The target is the U6 snRNA-associated Sm-like protein LSm8: MTQALEPFVNRVVSVITSDGRNIVGTMKGFDQSINVILDECHERVYSTNRGVEQVILGLYIIRGDNVALVGELDEELEARLDLSSIKAEPLNECKT

The starting binder is a nanobody (VHH): EVQLVESGGGLVQPGRSLTLSCAASGFTGVFALVTWYRQAPGKQRELVAFIMGALINYADSVKGRFTISRDNAKNSIYLQMNSLRPEDTALYYCAALRIDPDDPRPQTTYWGQGTQVTVSS

Modelled complex:
Amino acid sequence: MTQALEPFVNRVVSVITSDGRNIVGTMKGFDQSINVILDECHERVYSTNRGVEQVILGLYIIRGDNVALVGELDEELEARLDLSSIKAEPLNECKT
Amino acid sequence: EVQLVESGGGLVQPGRSLTLSCAASGFTGVFALVTWYRQAPGKQRELVAFIMGALINYADSVKGRFTISRDNAKNSIYLQMNSLRPEDTALYYCAALRIDPDDPRPQTTYWGQGTQVTVSS
């Protein structure tokens, strides 16, 4: 379990949290509880009537119980994206 | 108000040692994350070392030469730098991250202003 994140160390990742946030930054480490340290990170905030807003977080910890998905960011694709033109519904917290 | 103040920088010869200190005031708890960064002119900022709970880690460029520690009684974070090299020349600064244990969503990072380390023969 915990070794699954090792390939992401020092990579730019996108993390989806259990409460629906999308946080992008460089993973600098993680502990045995999967708490994850991101540096130079921002949150991407989606809405139906505005482009994606980037909220600067900087140095940030995502608690292990709040990590839903981790994926490496394709930096070449990201350099071509115009986030100001992307409109989408925000992700919601999982409801049952 | 939380403040971080670095000290211990200076001019040293290659192969020598320095100890940097980062004193925290205005906060009596334990920071969730304490870090040392460095930045040389014209280069990107580098995270040199951090402590998160029991996890301690170092950049590959300093592993085996630098040791991060903290002293909660003095509310201070240290960076022991041994076997210094000219490429270690940089402005060194600490950062500390506070998380409210009752509400972990907001996180506040405090930054020091830095202390200069110059390694030259």

The site lies mostly on the target's strands. Its hydrophobic center, I37, L59, Y60 and I61, is bordered by charged residues, including D19, K28, D31, D39 and R63. Binder residues L33, F50, M52, L97, I99 and Q107 cover the center. At the border, binder Y37 and R45 engage target D39, and binder R105 pairs with target D19. Numbering is sequential along each chain and follows no antibody scheme.

All structures and effects here are computed rather than measured, with each effect drawn from a comparison of predicted interfaces. Every variant is made from, and compared with, the best design so far, called the parent sequence.

For the V30I variant, predicted affinity rises relative to the starting sequence. Neither valine nor the larger isoleucine at this CDR1 position keeps a steady contact with the target, so the contacts do not explain the gain. V30I is carried forward.

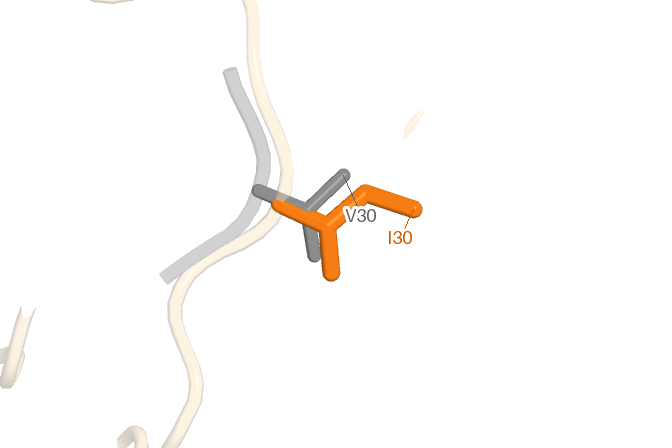
V30I is shown with the old side chain gray and the new one orange; target residues, blue in the close-ups, are too distant to appear here. Throughout, dashed lines are the polar contacts of just the one model drawn; some don't hold up in repeat predictions, and the text doesn't count them.

Within CDR3, the Q107T mutation greatly decreases predicted affinity. Q107 lies against target Y60 and I61 and hydrogen bonds to the I61 backbone, whereas with threonine the binder cannot be placed reliably. The shorter, branched side chain probably cannot reach that backbone. Glutamine stays.

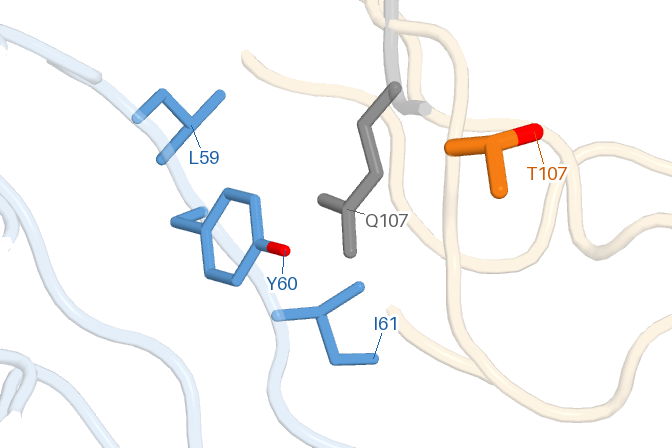
Q107T is shown beside target L59, Y60 and I61.

Introduced into CDR3, R98E+I99E is a predicted improvement for binding. Position 98 has no lasting target contact before or after, while position 99 trades a hydrophobic contact with target I61 for a salt bridge to target R63. Relative to the parent sequence, binder L55, L97 and R105 also gain contacts with target D31, L59 and D19, respectively. The new charge pair is a plausible cause, but neither mutation is tested alone. Both are carried forward.

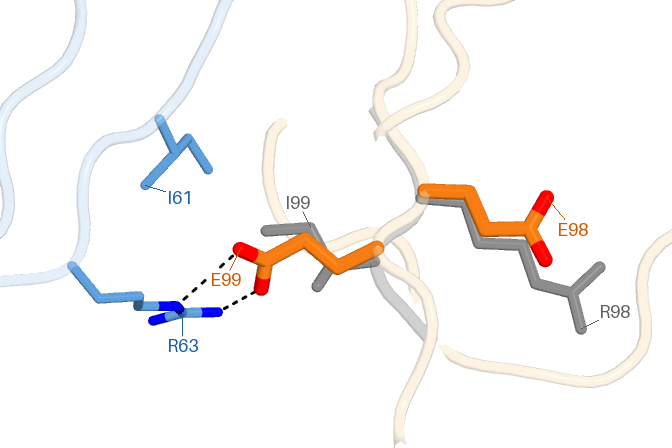
R98E+I99E is shown with target I61 and R63.

For the L55V variant, modelled affinity falls. In CDR2, L55 touches target F30 and D31, and the shorter valine keeps only D31. Binder M52 picks up F30, but this apparently does not make up for leucine's reach. The parent sequence keeps L55.

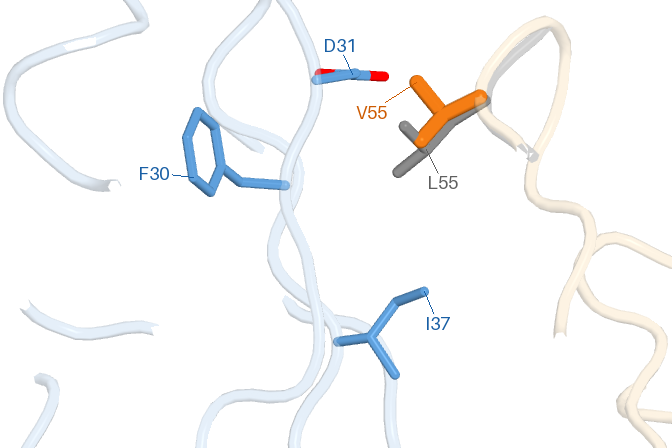
L55V appears with target F30, D31 and I37.

The L33D+N57M change sharply decreases the binder's predicted affinity. L33 in CDR1 sits against target I37, L59 and I61. Aspartate gives up those contacts and, in an altered binding pose, lies near the like charge of target D31. In CDR2, N57 only grazes target K28, while methionine reaches K28, I37, D39 and L59. Placing a charge on the hydrophobic center is the likelier problem, although the two effects are not separated. Neither mutation is kept.

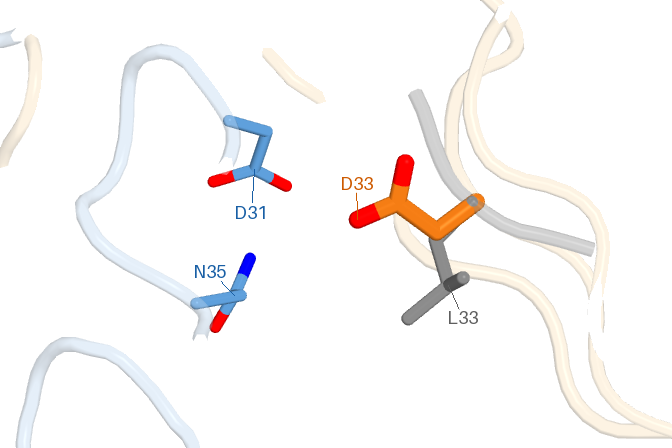
L33D is shown near target D31 and N35, with the old binder laid onto the new pose.

Introduced together, F50I+T109S is predicted to be neutral for binding. Isoleucine at CDR2 position 50 meets target K28 and I37 as phenylalanine does, and serine in CDR3 loses only a marginal contact with target L59. Binder N57 gains a hydrogen bond to the K28 backbone as binder L55 leaves target D31. The aromatic ring seems dispensable, but the parent sequence stands.

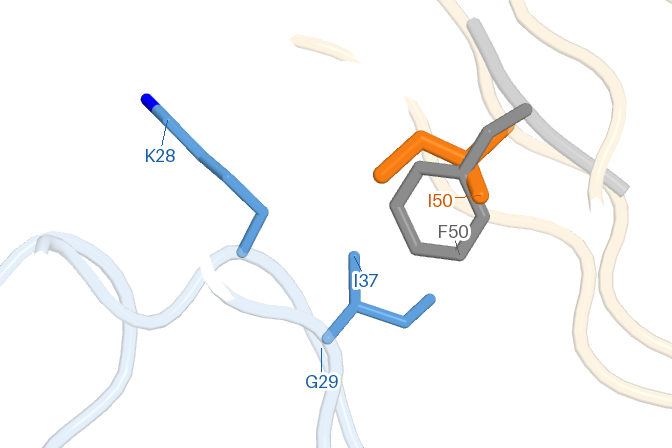
F50I is shown with target K28, G29 and I37.

For the A54S variant, computed affinity stays level. This CDR2 position makes no persistent target contact with either side chain, so the added hydroxyl presumably finds no partner there. The mutation is not kept.

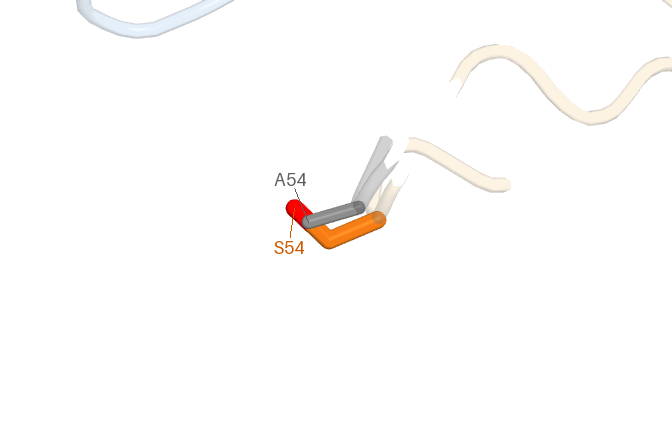
A54S is shown with no target residue near enough to draw.

The F50Y mutation does not appreciably alter predicted affinity. Tyrosine preserves the contacts with target K28 and I37 and adds a hydrogen bond to the K28 backbone, while binder L55 loses target D31. An extra hydrogen bond need not help, since its partners must first give up bonds to water. F50 remains.

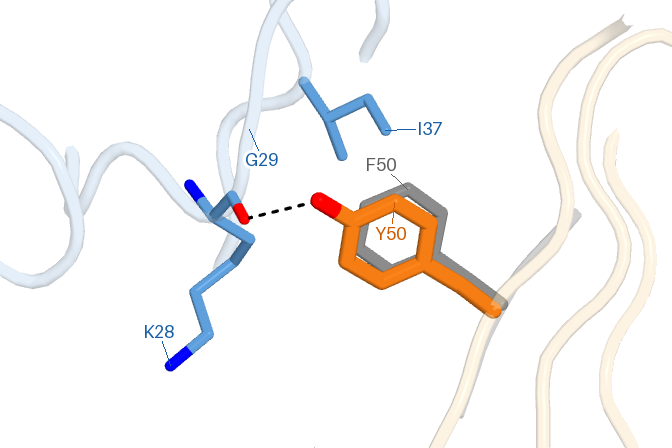
F50Y appears beside target K28, G29 and I37.

Introduced into CDR1, A32D+L33V is a neutral change for modelled binding. A32 only brushes target I61 and R63, whereas aspartate forms a salt bridge with R63. Valine at 33 keeps target I37 and I61 but loses L59. Elsewhere, binder M52 and E99 gain target F30 and I61, while binder L55 and Q107 lose their packing against D31 and I61, respectively. Gains and losses may cancel, and the pair is not adopted.

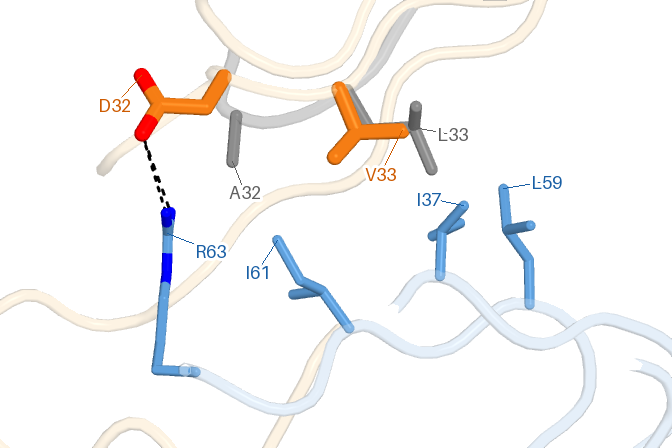
A32D+L33V is shown with target I37, L59, I61 and R63.

For the T35Y variant, predicted affinity falls steeply. T35 in CDR1 hardly reaches target L59, and tyrosine rests directly against it. That added contact does not explain the loss, though the ring may be too bulky for the space available. Threonine stays.

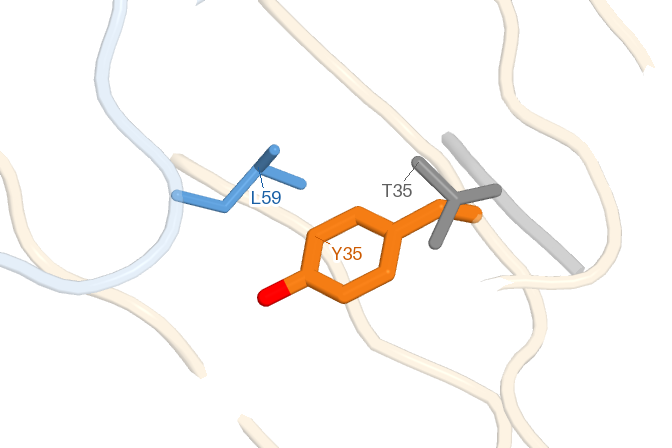
T35Y is shown next to target L59.

Within CDR3, the E99K mutation decreases expected affinity. The salt bridge to target R63 disappears, and lysine finds no stable partner. Binder P101 gains a backbone hydrogen bond to R63, but binder L97 loses target L59, and binder R105 loses its bonds to target D19 and Y60. This suggests that an acid suits the neighborhood of R63 better than a base does. E99 is retained.

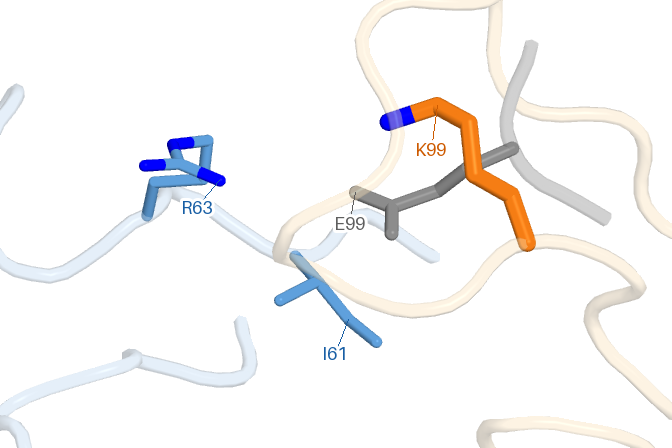
E99K appears with target I61 and R63.

Introduced into CDR2, F50V is neutral for predicted binding. Valine holds target I37 but no longer reaches K28, whose backbone gains a hydrogen bond from binder N57. Binder L55 shifts from target D31 to G29. Position 50 thus appears to accept side chains of quite different sizes that can cover I37. The parent sequence is unchanged.

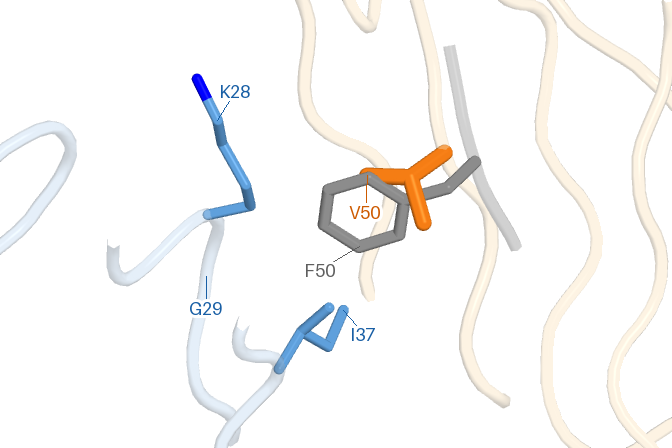
F50V is shown with target K28, G29 and I37.

For the A32L variant, modelled affinity drops far below that of the parent sequence. Leucine turns alanine's glancing contact with target I61 into a full one, while binder M52 loses target N35. Since aspartate is tolerated here alongside L33V, the trouble may be nonpolar bulk that cannot pair with nearby target R63. Alanine stays.

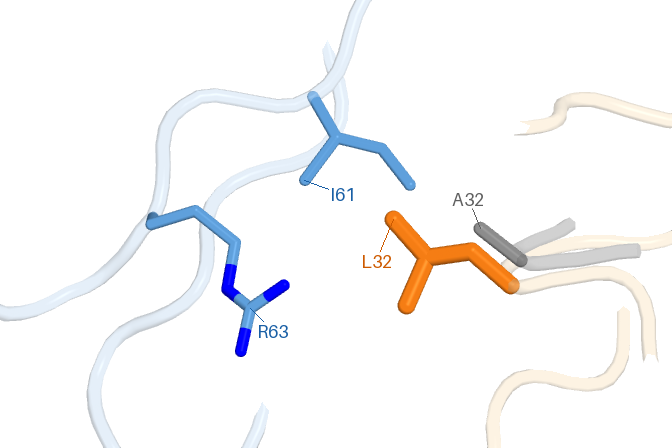
A32L is shown beside target I61 and R63.

Within CDR3, the R105H mutation leaves predicted affinity about the same. Arginine forms a salt bridge with target D19 and leans on target R21, whereas histidine hydrogen bonds to R21. Both keep a backbone hydrogen bond to target Y60, so the salt bridge seems replaceable. R105 remains in the parent sequence.

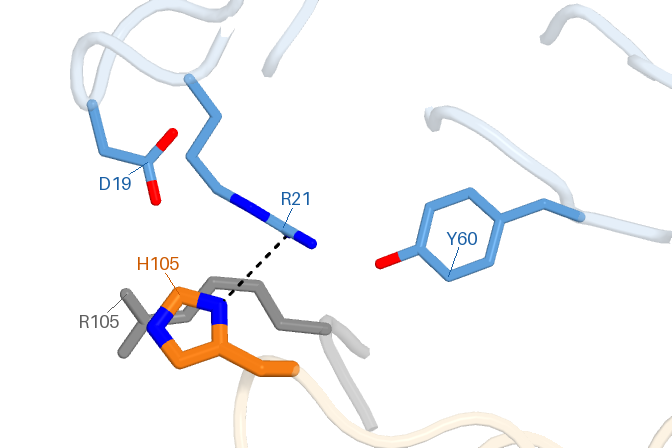
R105H appears with target D19, R21 and Y60.

Introduced into CDR2, M52N is a major predicted setback for binding. Methionine stretches across target D31, N35, I37 and I61, but the asparagine variant yields no trustworthy arrangement of the complex. A short polar amide is probably a poor cover for the two isoleucines. M52 is retained.

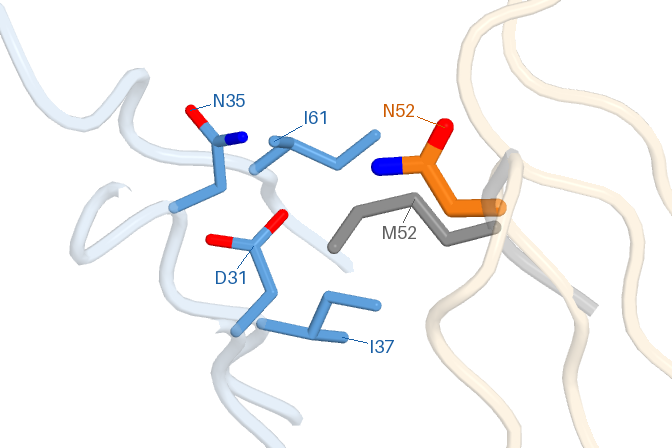
M52N is shown with target D31, N35, I37 and I61.

For the P106D variant, computed affinity rises. Neither residue at this CDR3 position touches the target consistently, so the contacts offer no explanation. Replacing proline frees the backbone and here adds a negative charge, either of which might help the loop present its neighbors R105 and Q107. P106D is carried forward.

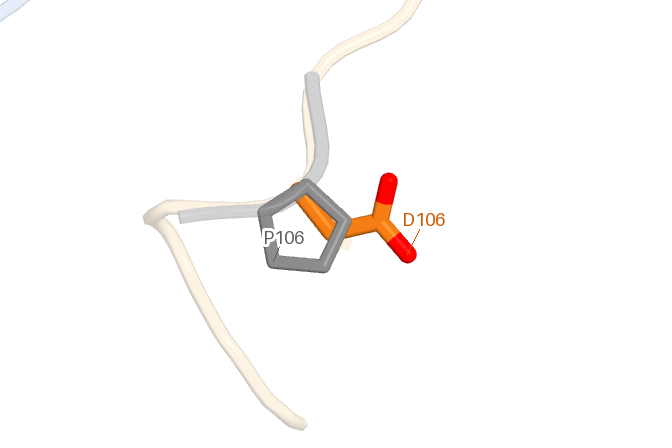
P106D is shown with no target residue in drawing range.

Within CDR2, the M52L+A54S change has little effect on predicted affinity. Of methionine's partners, leucine keeps only target I37. Position 54 still makes no steady contact, and binder L97 loses target Y60. Set beside M52N, this suggests that hydrophobic character matters more at 52 than methionine's full reach. The pair is not kept.

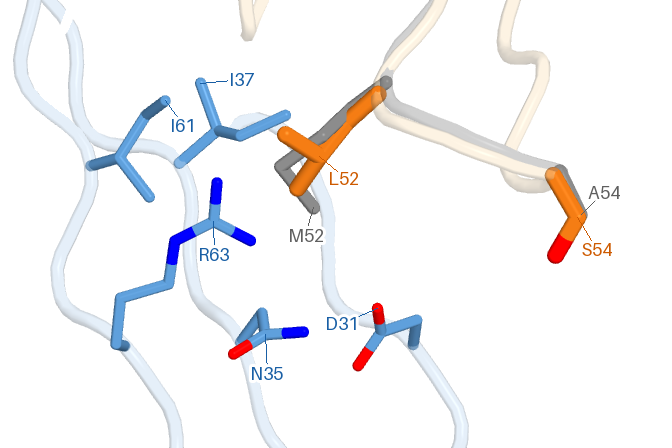
M52L+A54S is shown with target D31, N35, I37, I61 and R63.

Introduced into CDR3, L97F is a large setback for modelled binding. Phenylalanine meets target L59, Y60 and I61 just as leucine does. However, binder R105 now lies near the like charge of target R21, and binder Y37 loses its packing against target D39. The larger ring may force the surrounding interface to shift. Leucine stays.

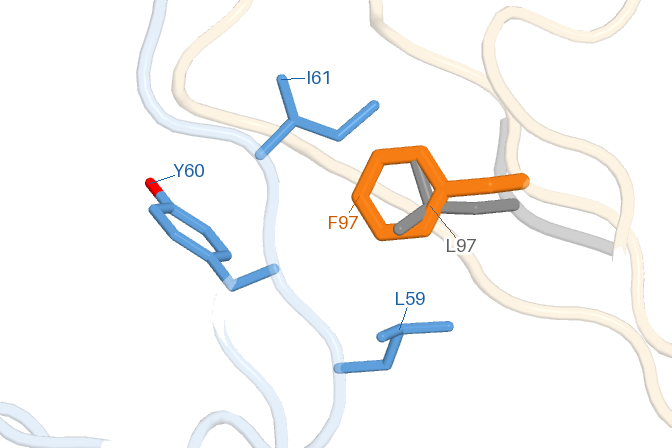
L97F appears against target L59, Y60 and I61.

The best design overall is V30I+R98E+I99E+P106D. Its interface is modelled with confidence, and it is predicted to bind far better than the starting nanobody.

Its sequence is: EVQLVESGGGLVQPGRSLTLSCAASGFTGIFALVTWYRQAPGKQRELVAFIMGALINYADSVKGRFTISRDNAKNSIYLQMNSLRPEDTALYYCAALEEDPDDPRDQTTYWGQGTQVTVSS

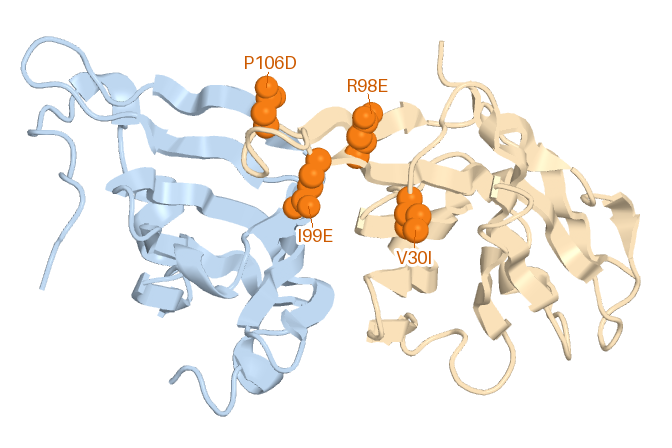
The whole final complex is shown with the target pale blue, the binder pale orange and the side chains of V30I+R98E+I99E+P106D as orange spheres.

Against LSm8, the predictions favor medium-sized hydrophobic side chains at binder positions 33, 52 and 97, covering target I37, L59, Y60 and I61. They also favor glutamine at 107 to reach the target's I61 backbone, leucine over valine at 55, and an acid at 99 facing target R63. Binder Y37 and R45 engage target D39 and binder L47 meets target K28, though these framework residues are untested. Position 50 accepts aromatic or aliphatic residues, and 105 accepts histidine as well as arginine. Binder I30 and D106 are favored without steady target contacts.

The predictions argue against short polar residues over the hydrophobic center, at binder positions 52, 107 and probably 33, and against lysine at 99. They also disfavor the bulk of leucine at 32, tyrosine at 35 and phenylalanine at 97, even though each keeps or adds contact with the target.